# Reading a nanobody's interface with maize PYRD

The starting design is a nanobody that sits against helices, loops and neighbouring strands of PYRD, a chloroplast riboflavin biosynthesis protein from Zea mays. All structures and binding outcomes here are computed, not measured.

Target sequence: PRLAAGALSGRCQAQAAGDLDDAHYMRRCVELARKAAGHTSPNPMVGCVIVRDGRVVGEGFHPKAGQPHAEVFALRDAGNLAENATAYVSLEPCNHYGRTPPCTEALINAKVKEVVVGMTDPNPIVASKGIEKLQGAGISVRVGVEEALCRKLNEAYIHRMLTGKAFATLRATLSMNGIITNQIGKGADQSGGYYSQLMKEYDGVIISSDLAKMSALPLSREAGTNQPLCIIIAQGESSRLHIPSLSQEHASRAIVLADSPVTVEPAGVEVAVFRQIDLESILQLLAQRGLCSVLVDFREAGESFASLLNDFQEDKLVQKVVVEVLPFWLASDGLSNLAFGGSQSFPLKNLELRDVNGSVLLEGYV

Starting nanobody: EVQLVESGGGLVQPGRSLTLSCAASGFTFSEYSHNWYRQAPGKQRELVAAISKGSTLYADSVKGRFTISRDNAKNSIYLQMNSLRPEDTALYYCALKTYEITEFKYKYLDYWGQGTQVTVSS

Modelled complex:
């Protein structure tokens, strides 16, 4: 959602110039944080930039779950130049002891003059405690710089913290004349393509059994990527399911959720049988397994798979929609409709659009 | 063991130049910021120049005359001192003042070399 606070203010250009410097450094924090995309779950992505006398003297980001936070890496980089500097951080510094002292103590010990925070911690138990600790030590704290960007960076983390459920995105492909297609755009699944990037960013991807039988399982082609768990939905399936692209060595990359007993080839693929498969039950299972983000890849979808998406807005099961519109017109004997249904219409929020190698990629929030 | 060894000091006439070097060992050189400090007789130690991955910083008294640089292949930090003045007379120290990060822990490092004397007199 778009921030409305700026529309209420009406402040002059001189104050906006100082805000632009803050925005510049906070955007750098977000850029730094994105370097760890796909590596921090269940932790958020965080970046930190330390500025002294108008110059960046240190930068850092949280590289991987279990490693130190962004602030410590930035302080290591800056050394004693952090004294009397301003530290920009995309998420409120932590204020709890674990295996290491909290980031608030590191900032206090470095004698920074000021901390500028993109967003407070979304966990209500700990929200503002880092800010309060810094203020109690005499450090000036400002909050909310580029907050919308910082929230978008960690939308899955925020959703998980607030609801206990995984953040879910629906991805589909349409022709220019509005027909659902099983193709993805040229180059989208190659390194640098949007589909490859999505596979890097999501902990799991839900696909139909038809897709699993016909195609390679979704994967990212980005270097150094943790691959998503492939969740294969087998409804009305015969007693066997063969996944030709999956070797027994990599069986742990997939789980099959079925509505009846099924034997999966290769051996070693986990199979869970449900009396009735619905999206809510799938998302609940995946959250229990620690997944913070899940992509529903709507390809090779039959009626059973499509029915998982009935009323997804009303049930609040999907938060985001990504649609690729391909640059061609499919022949048809008549009108074709999207396969998944629902009884109500609703607008998408915060719609964004970009050109991706000759296709148009649209995203919006439910 | 962290070691910082300065060299290149000496007696010079005003207006001349010197280059100080600091050889560093015992840590991952390229990951840290590095500093030159000086301490004149009867005065507190003061920062002269610092170099991080993204920036350099100079004391106002030396801007335009001194240049800090580093050579990651040789694990060395340099201070090029041009247009030397009598007030630059001091013991010059190379210092590592930063955080070490290991596994899930971090600690503050505060290491100094022994210093190299620079004397500027006519």
């Amino acid at each position: 959602p778009r921030l409305a606070a700026g529309a209420l203010s009406g402040r002059c250009q001189a104050q906006a110039a100082g805000d632009l410097d803050d925005a510049h450094y906070m955007r750098r924090c977000v850029e730094l944080a994105r370097k760890a995309a796909g590596h921090t779950s269940p932790n958020p992505m965080v970046g930190c930039v330390i500025v002294r006398d108008g110059r960046v003297v240190g930068e850092g980001f949280h590289p991987k779950a279990g490693q130190p936070h962004a602030e410590v890496f930035a302080l290591r980089d800056a050394g004693n130049l952090a004294e009397n500097a301003t530290a920009y951080v995309s998420l409120e510094p932590c204020n709890h002891y674990g295996r290491t002292p909290p980031c608030t103590e590191a900032l206090i010990n470095a004698k920074v003059k000021e901390v500028v925070v993109g967003m407070t911690d979304p966990n209500p138990i700990v929200a503002s405690k880092g800010i309060e600790k810094l203020q109690g030590a005499g450090i000036s704290v400002r909050v909310g710089v580029e907050e919308a960007l910082c929230r978008k960076l960690n939308e899955a983390y925020i959703h998980r913290m607030l609801t206990g459920k995984a953040f879910a995105t629906l991805r589909a492909t349409l022709s220019m004349n509005g027909i659902i297609t099983n193709q993805i755009g040229k180059g989208a699944d190659q390194s640098g393509g949007y589909y490859s990037q999505l596979m890097k960013e999501y902990d799991g991807v839900i696909i139909s059994s038809d897709l699993a039988k016909m195609s390679a399982l979704p994967l990212s082609r980005e270097a150094g990527t943790n691959q998503p768990l492939c969740i294969i939905i087998a409804q009305g399936e015969s007693s066997r399911l063969h996944i030709p692209s999956l070797s027994q060595e990599h069986a742990s990359r997939a789980i099959v959720l079925a509505d009846s007993p099924v034997t999966v080839e290769p051996a070693g693929v986990e199979v869970a049988v449900f009396r009735q498969i619905d999206l809510e039950s799938i998302l609940q299972l995946l959250a229990q397994r620690g997944l913070c983000s899940v992509l529903v890849d709507f390809r090779e979808a039959g009626e059973s798979f499509a029915s998982l998406l009935n009323d997804f807005q009303e049930d609040k099961l999907v938060q985001k929609v990504v649609v690729e519109v391909l640059p061609f017109w499919l022949a048809s004997d008549g009108l074709s409709n999207l396969a998944f249904g629902g009884s109500q219409s609703f607008p998408l929020k915060n719609l964004e659009l970009r050109d991706v190698n000759g296709s148009v990629l649209l995203e919006g929030y439910v | 063991e962290v070691q910082l060894v300065e060299s290149g000091g000496g007696l010079v006439q005003p207006g001349r130049s010197l280059t100080l070097s600091c050889a560093a060992s015992g840590f991952t050189f390229s990951e840290y910021s590095h500093n030159w400090y000086r301490q004149a007789p009867g005065k507190q130690r003061e920062l002269v120049a610092a170099i991080s991955k993204g920036s350099t910083l100079y004391a106002d008294s030396v801007k335009g005359r001194f240049t800090i640089s580093r050579d990651n292949a040789k694990n060395s930090i340099y201070l090029q001192m041009n247009s030397l003045r009598p007030e630059d007379t001091a013991l010059y120290y190379c210092a590592l003042k930063t955080y070490e990060i290991t596994e899930f822990k971090y600690k503050y490092l505060d290491y100094w070399g022994q210093g190299t004397q620079v004397t500027v007199s006519s």

Numbering runs sequentially along each chain. In the binder's CDR3 loop, Y99, I101 and Y106 cover a patch that includes target V72, F73, L75 and R76. CDR2 lies against target V57 and L81, while framework Y37 hydrogen-bonds to target N80. Each mutant is made from and compared with the reference, the best design so far.

1. What do N35T in CDR1 and L57Q in CDR2 do together? Prediction: this mutant is expected to be a weaker binder. N35 only grazes target N80, while L57 rests against target R52 and L81. The mutant has no reliable pose. Losing leucine's nonpolar contact may matter, but the two mutations cannot be separated.

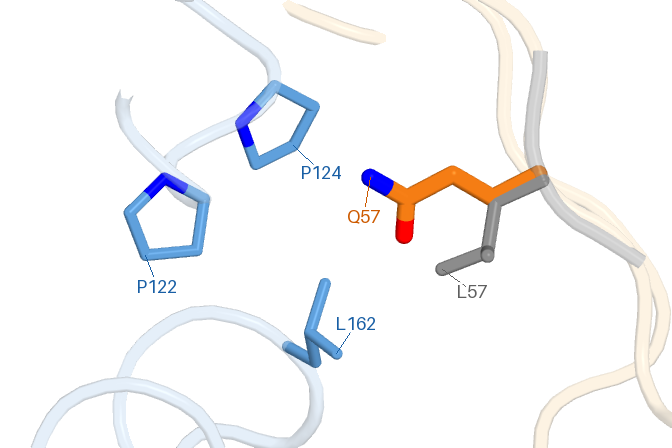
L57Q near target P122, P124 and L162, with the old binder laid onto the new pose (old side chain gray, new orange, target blue). Throughout, dashed lines are the polar contacts of just the one model drawn; the text counts only contacts that most of the models share.

2. What about T98E in CDR3? Prediction: a weaker binder is expected. T98 hydrogen-bonds to the backbone of target R76, and with glutamate the nanobody cannot be placed with confidence. A longer, charged side chain may fit poorly here.

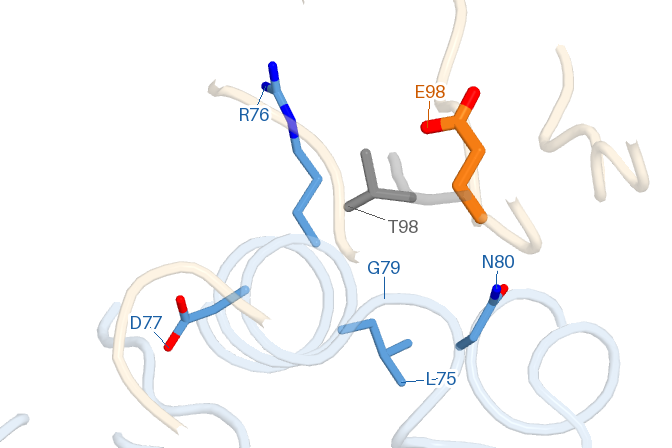
T98E with target L75, R76, D77, G79 and N80.

3. How do S52N in CDR2 and E103G in CDR3 fare? Prediction: the mutant is expected to be a slightly stronger binder, and becomes the reference. N52 keeps serine's hydrogen bond to the backbone of target V57 and adds one to that of D77, plausibly through its longer reach. E103 skims target Q67 and P68, G103 only P68, and binder Y99 gains packing against target A106. Neither mutation can take sole credit.

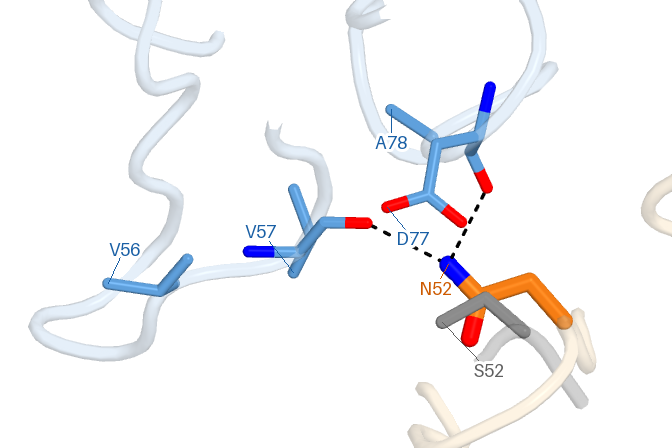
S52N with target V56, V57, D77 and A78.

4. What if T98R is paired with the reversal G103E? Prediction: expect a far weaker binder. The reference has T98 bonded to the backbone of target R76 and G103 brushing target P68; the mutant finds no convincing pose. Arginine may be too bulky, though G103E could contribute.

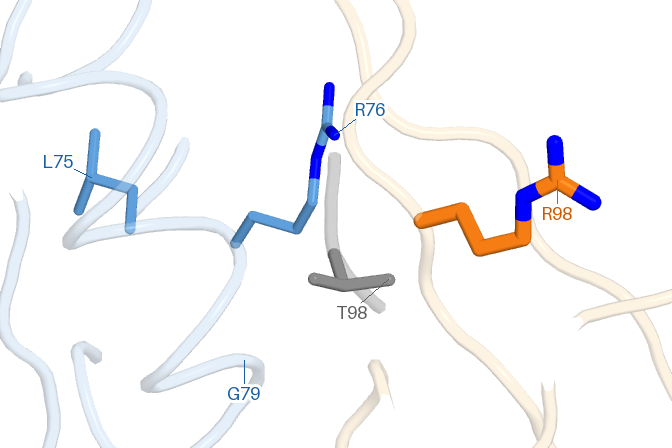
T98R with target L75, R76 and G79.

5. What follows from S33T in CDR1 and Y99F in CDR3? Prediction: this pair is expected to make a far weaker binder. S33 lightly touches target A78, G79 and N80. Y99 lies against target L75, R76 and A106, hydrogen-bonding to the A106 backbone. No dependable pose remains, perhaps because phenylalanine lacks the hydroxyl, although threonine's extra methyl may also matter.

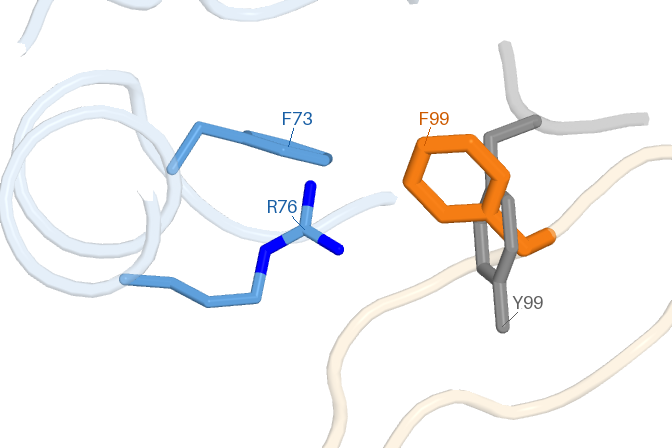
Y99F near target F73 and R76, with the old binder laid onto the new pose.

6. How about H34M in CDR1 with F104T in CDR3? Prediction: a stronger binder is expected, and both mutations join the reference. Neither H34 nor M34 has a steady target contact. F104 now leans on target G66 and Q67, the smaller T104 only on G66. Binder Y99 and Y106 gain contacts with target V72 and P68 respectively, while binder A50 loses packing on target L81 and binder K97 a backbone bond to target N80. These exchanges do not clearly explain the gain.

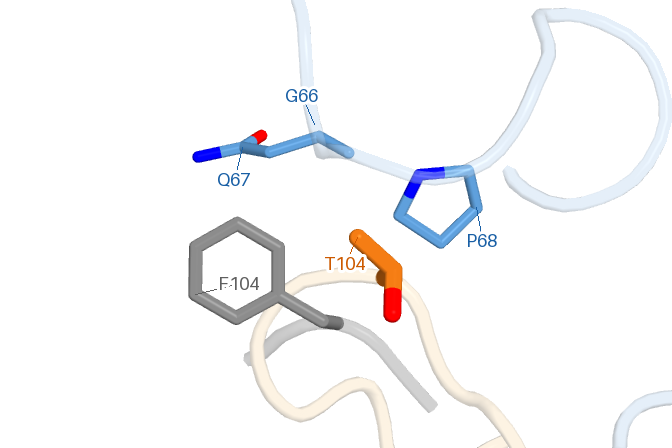
F104T with target G66, Q67 and P68.

7. What does N35Y do? Prediction: the mutant is expected to be a far weaker binder. In this reference, N35 touches and hydrogen-bonds to target N80. Tyrosine leaves no trustworthy pose, suggesting too little room for a ring.

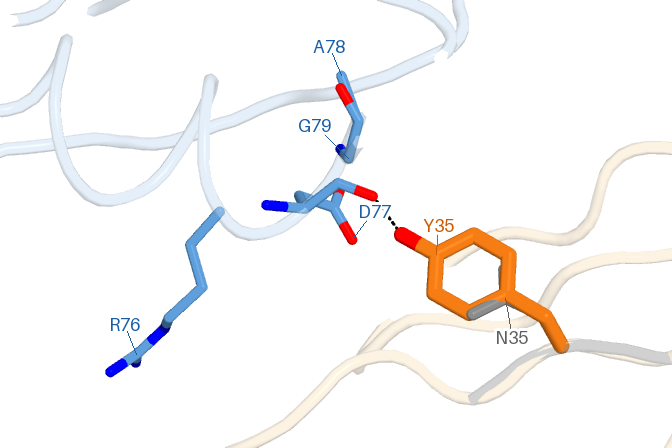
N35Y near target R76, D77, A78 and G79, with the old binder laid onto the new pose.

8. How does T98E behave in the current reference? Prediction: here it is expected to give a far weaker binder. T98 now only grazes target R76, yet glutamate again leaves the placement uncertain. A lost hydrogen bond therefore seems an incomplete explanation, and size or charge may matter.

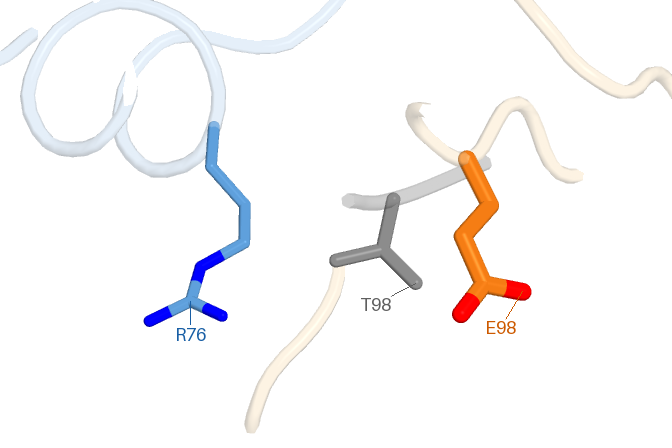
T98E with target R76.

9. What about E31H in CDR1? Prediction: expect a binder of about equal strength, so the reference stays. E31 forms a salt bridge with target R76 in the starting design, but has no steady contact in this reference, and neither does H31. Binder N52 gains a bond to the backbone of target A78, while binder Y99 and K105 lose contact with target V72 and T100 respectively.

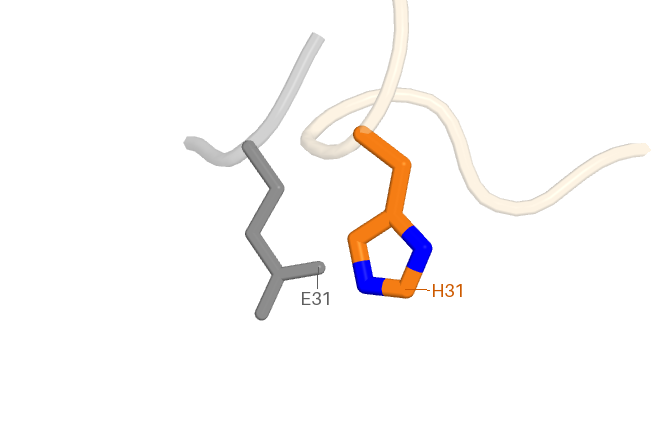
E31H, with no target residue close enough to draw.

10. What happens when the reversal M34H accompanies A50T in CDR2? Prediction: a far weaker binder is expected. Position 34 still lacks a steady contact. A50 skims target N80 and L81, whereas T50 presses on L81. Binder T104 gains target R99, but binder N52 loses its bond to target V57 and binder Y106 its contact with target P68. The branched threonine may displace CDR2, or the reversal may be responsible.

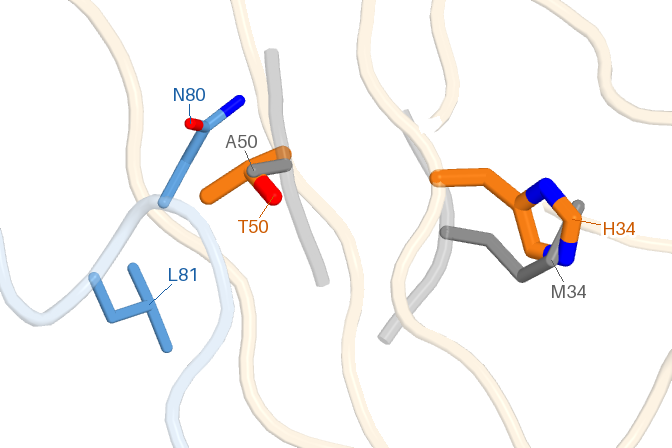
A50T and M34H with target N80 and L81.

11. And M34H with A50V? Prediction: this too is expected to be a far weaker binder. The light touch of A50 on target N80 and L81 gives way to an unresolved pose. Valine is shaped like threonine, which fits crowding, but both mutants share M34H, so the cause stays open.

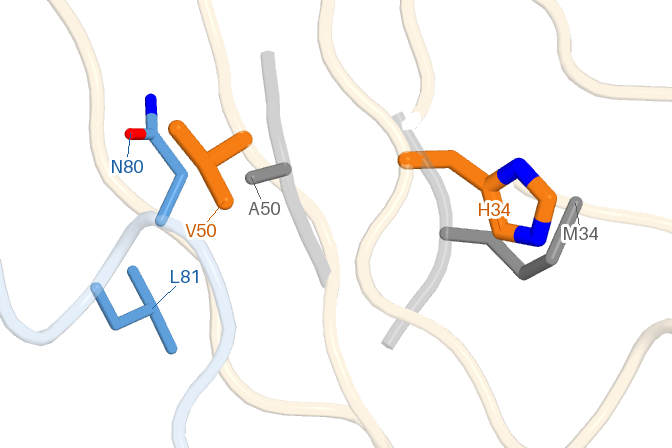
A50V and M34H with target N80 and L81.

12. What does N35G do? Prediction: the mutant is expected to be a stronger binder, and becomes the reference. Glycine gives up asparagine's hydrogen bond to target N80 and hardly touches it. However, binder S33 now meets target G79 and hydrogen-bonds to both the backbone and side chain of N80. Removing a side chain may let this target loop settle closer.

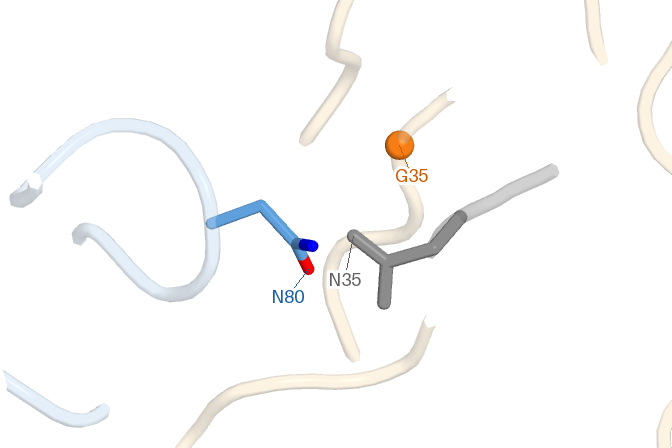
N35G with target N80.

13. How do G35S and, in CDR3, Y106H fare? Prediction: together they are expected to make a far weaker binder. S35 gains a hydrogen bond to target N80, but binder S33 loses its hold on target G79 and N80. H106 keeps tyrosine's contacts with target P68, V72 and T100, but neither packs against P101 nor bonds to its backbone. New contacts from binder L47, K53 and G54 to target N80, D77 and R55 apparently do not compensate. Either mutation could be responsible.

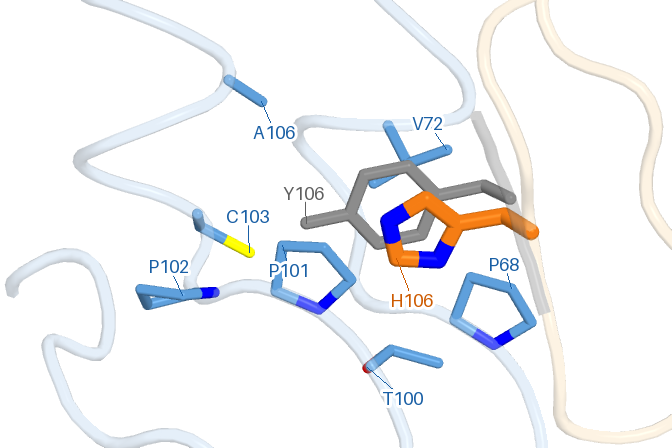
Y106H with target P68, V72, T100, P101, P102, C103 and A106.

14. What comes of Y99W? Prediction: a weaker binder is expected. Tryptophan still lies against target L75, R76 and A106, but loses V72 and the bond to the A106 backbone. Binder K97 gains a salt bridge to target E83 and packing on N80, and binder T104 a bond to target R99, while binder N52, K97 and T98 lose bonds to the target backbone. Tyrosine's shape and hydroxyl seem to suit this site better.

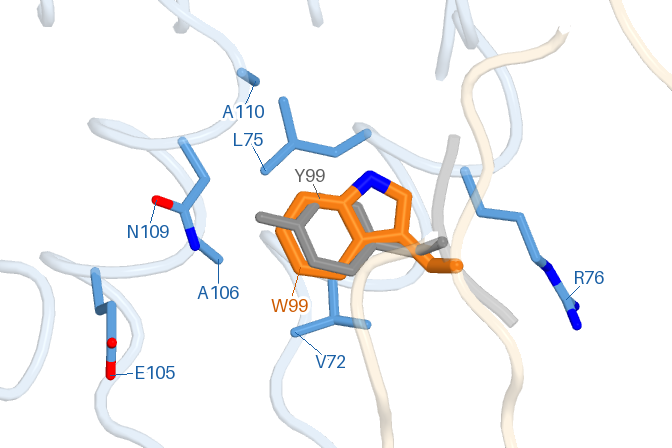
Y99W with target V72, L75, R76, E105, A106, N109 and A110.

The best design overall is mutant 12, carrying H34M, N35G, S52N, E103G and F104T. It is expected to be a far stronger binder than the start, with moderate confidence in its modelled interface.

Final nanobody: EVQLVESGGGLVQPGRSLTLSCAASGFTFSEYSMGWYRQAPGKQRELVAAINKGSTLYADSVKGRFTISRDNAKNSIYLQMNSLRPEDTALYYCALKTYEITGTKYKYLDYWGQGTQVTVSS

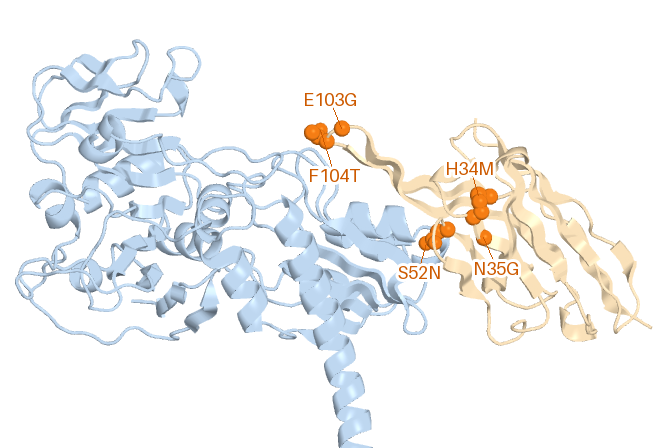
The final complex, with the target pale blue, the binder pale orange and side chains that differ from the start as orange spheres.

The predictions favor a binder that covers the patch around target V72 with nonpolar side chains and hydrogen-bonds to exposed target backbone. In CDR3, I101 supplies packing, and tyrosines at 99 and 106 do both jobs. In CDR2, the N52 amide reaches the target backbone while nonpolar L57 covers target L81. Around target N80, the predictions favor room at binder position 35, with polar S33 and Y37 nearby.

They disfavor tyrosine at binder position 35, tryptophan at 99 and long, charged replacements for T98. Keeping M34 and a small A50 also looks prudent, though that evidence comes only from paired mutations.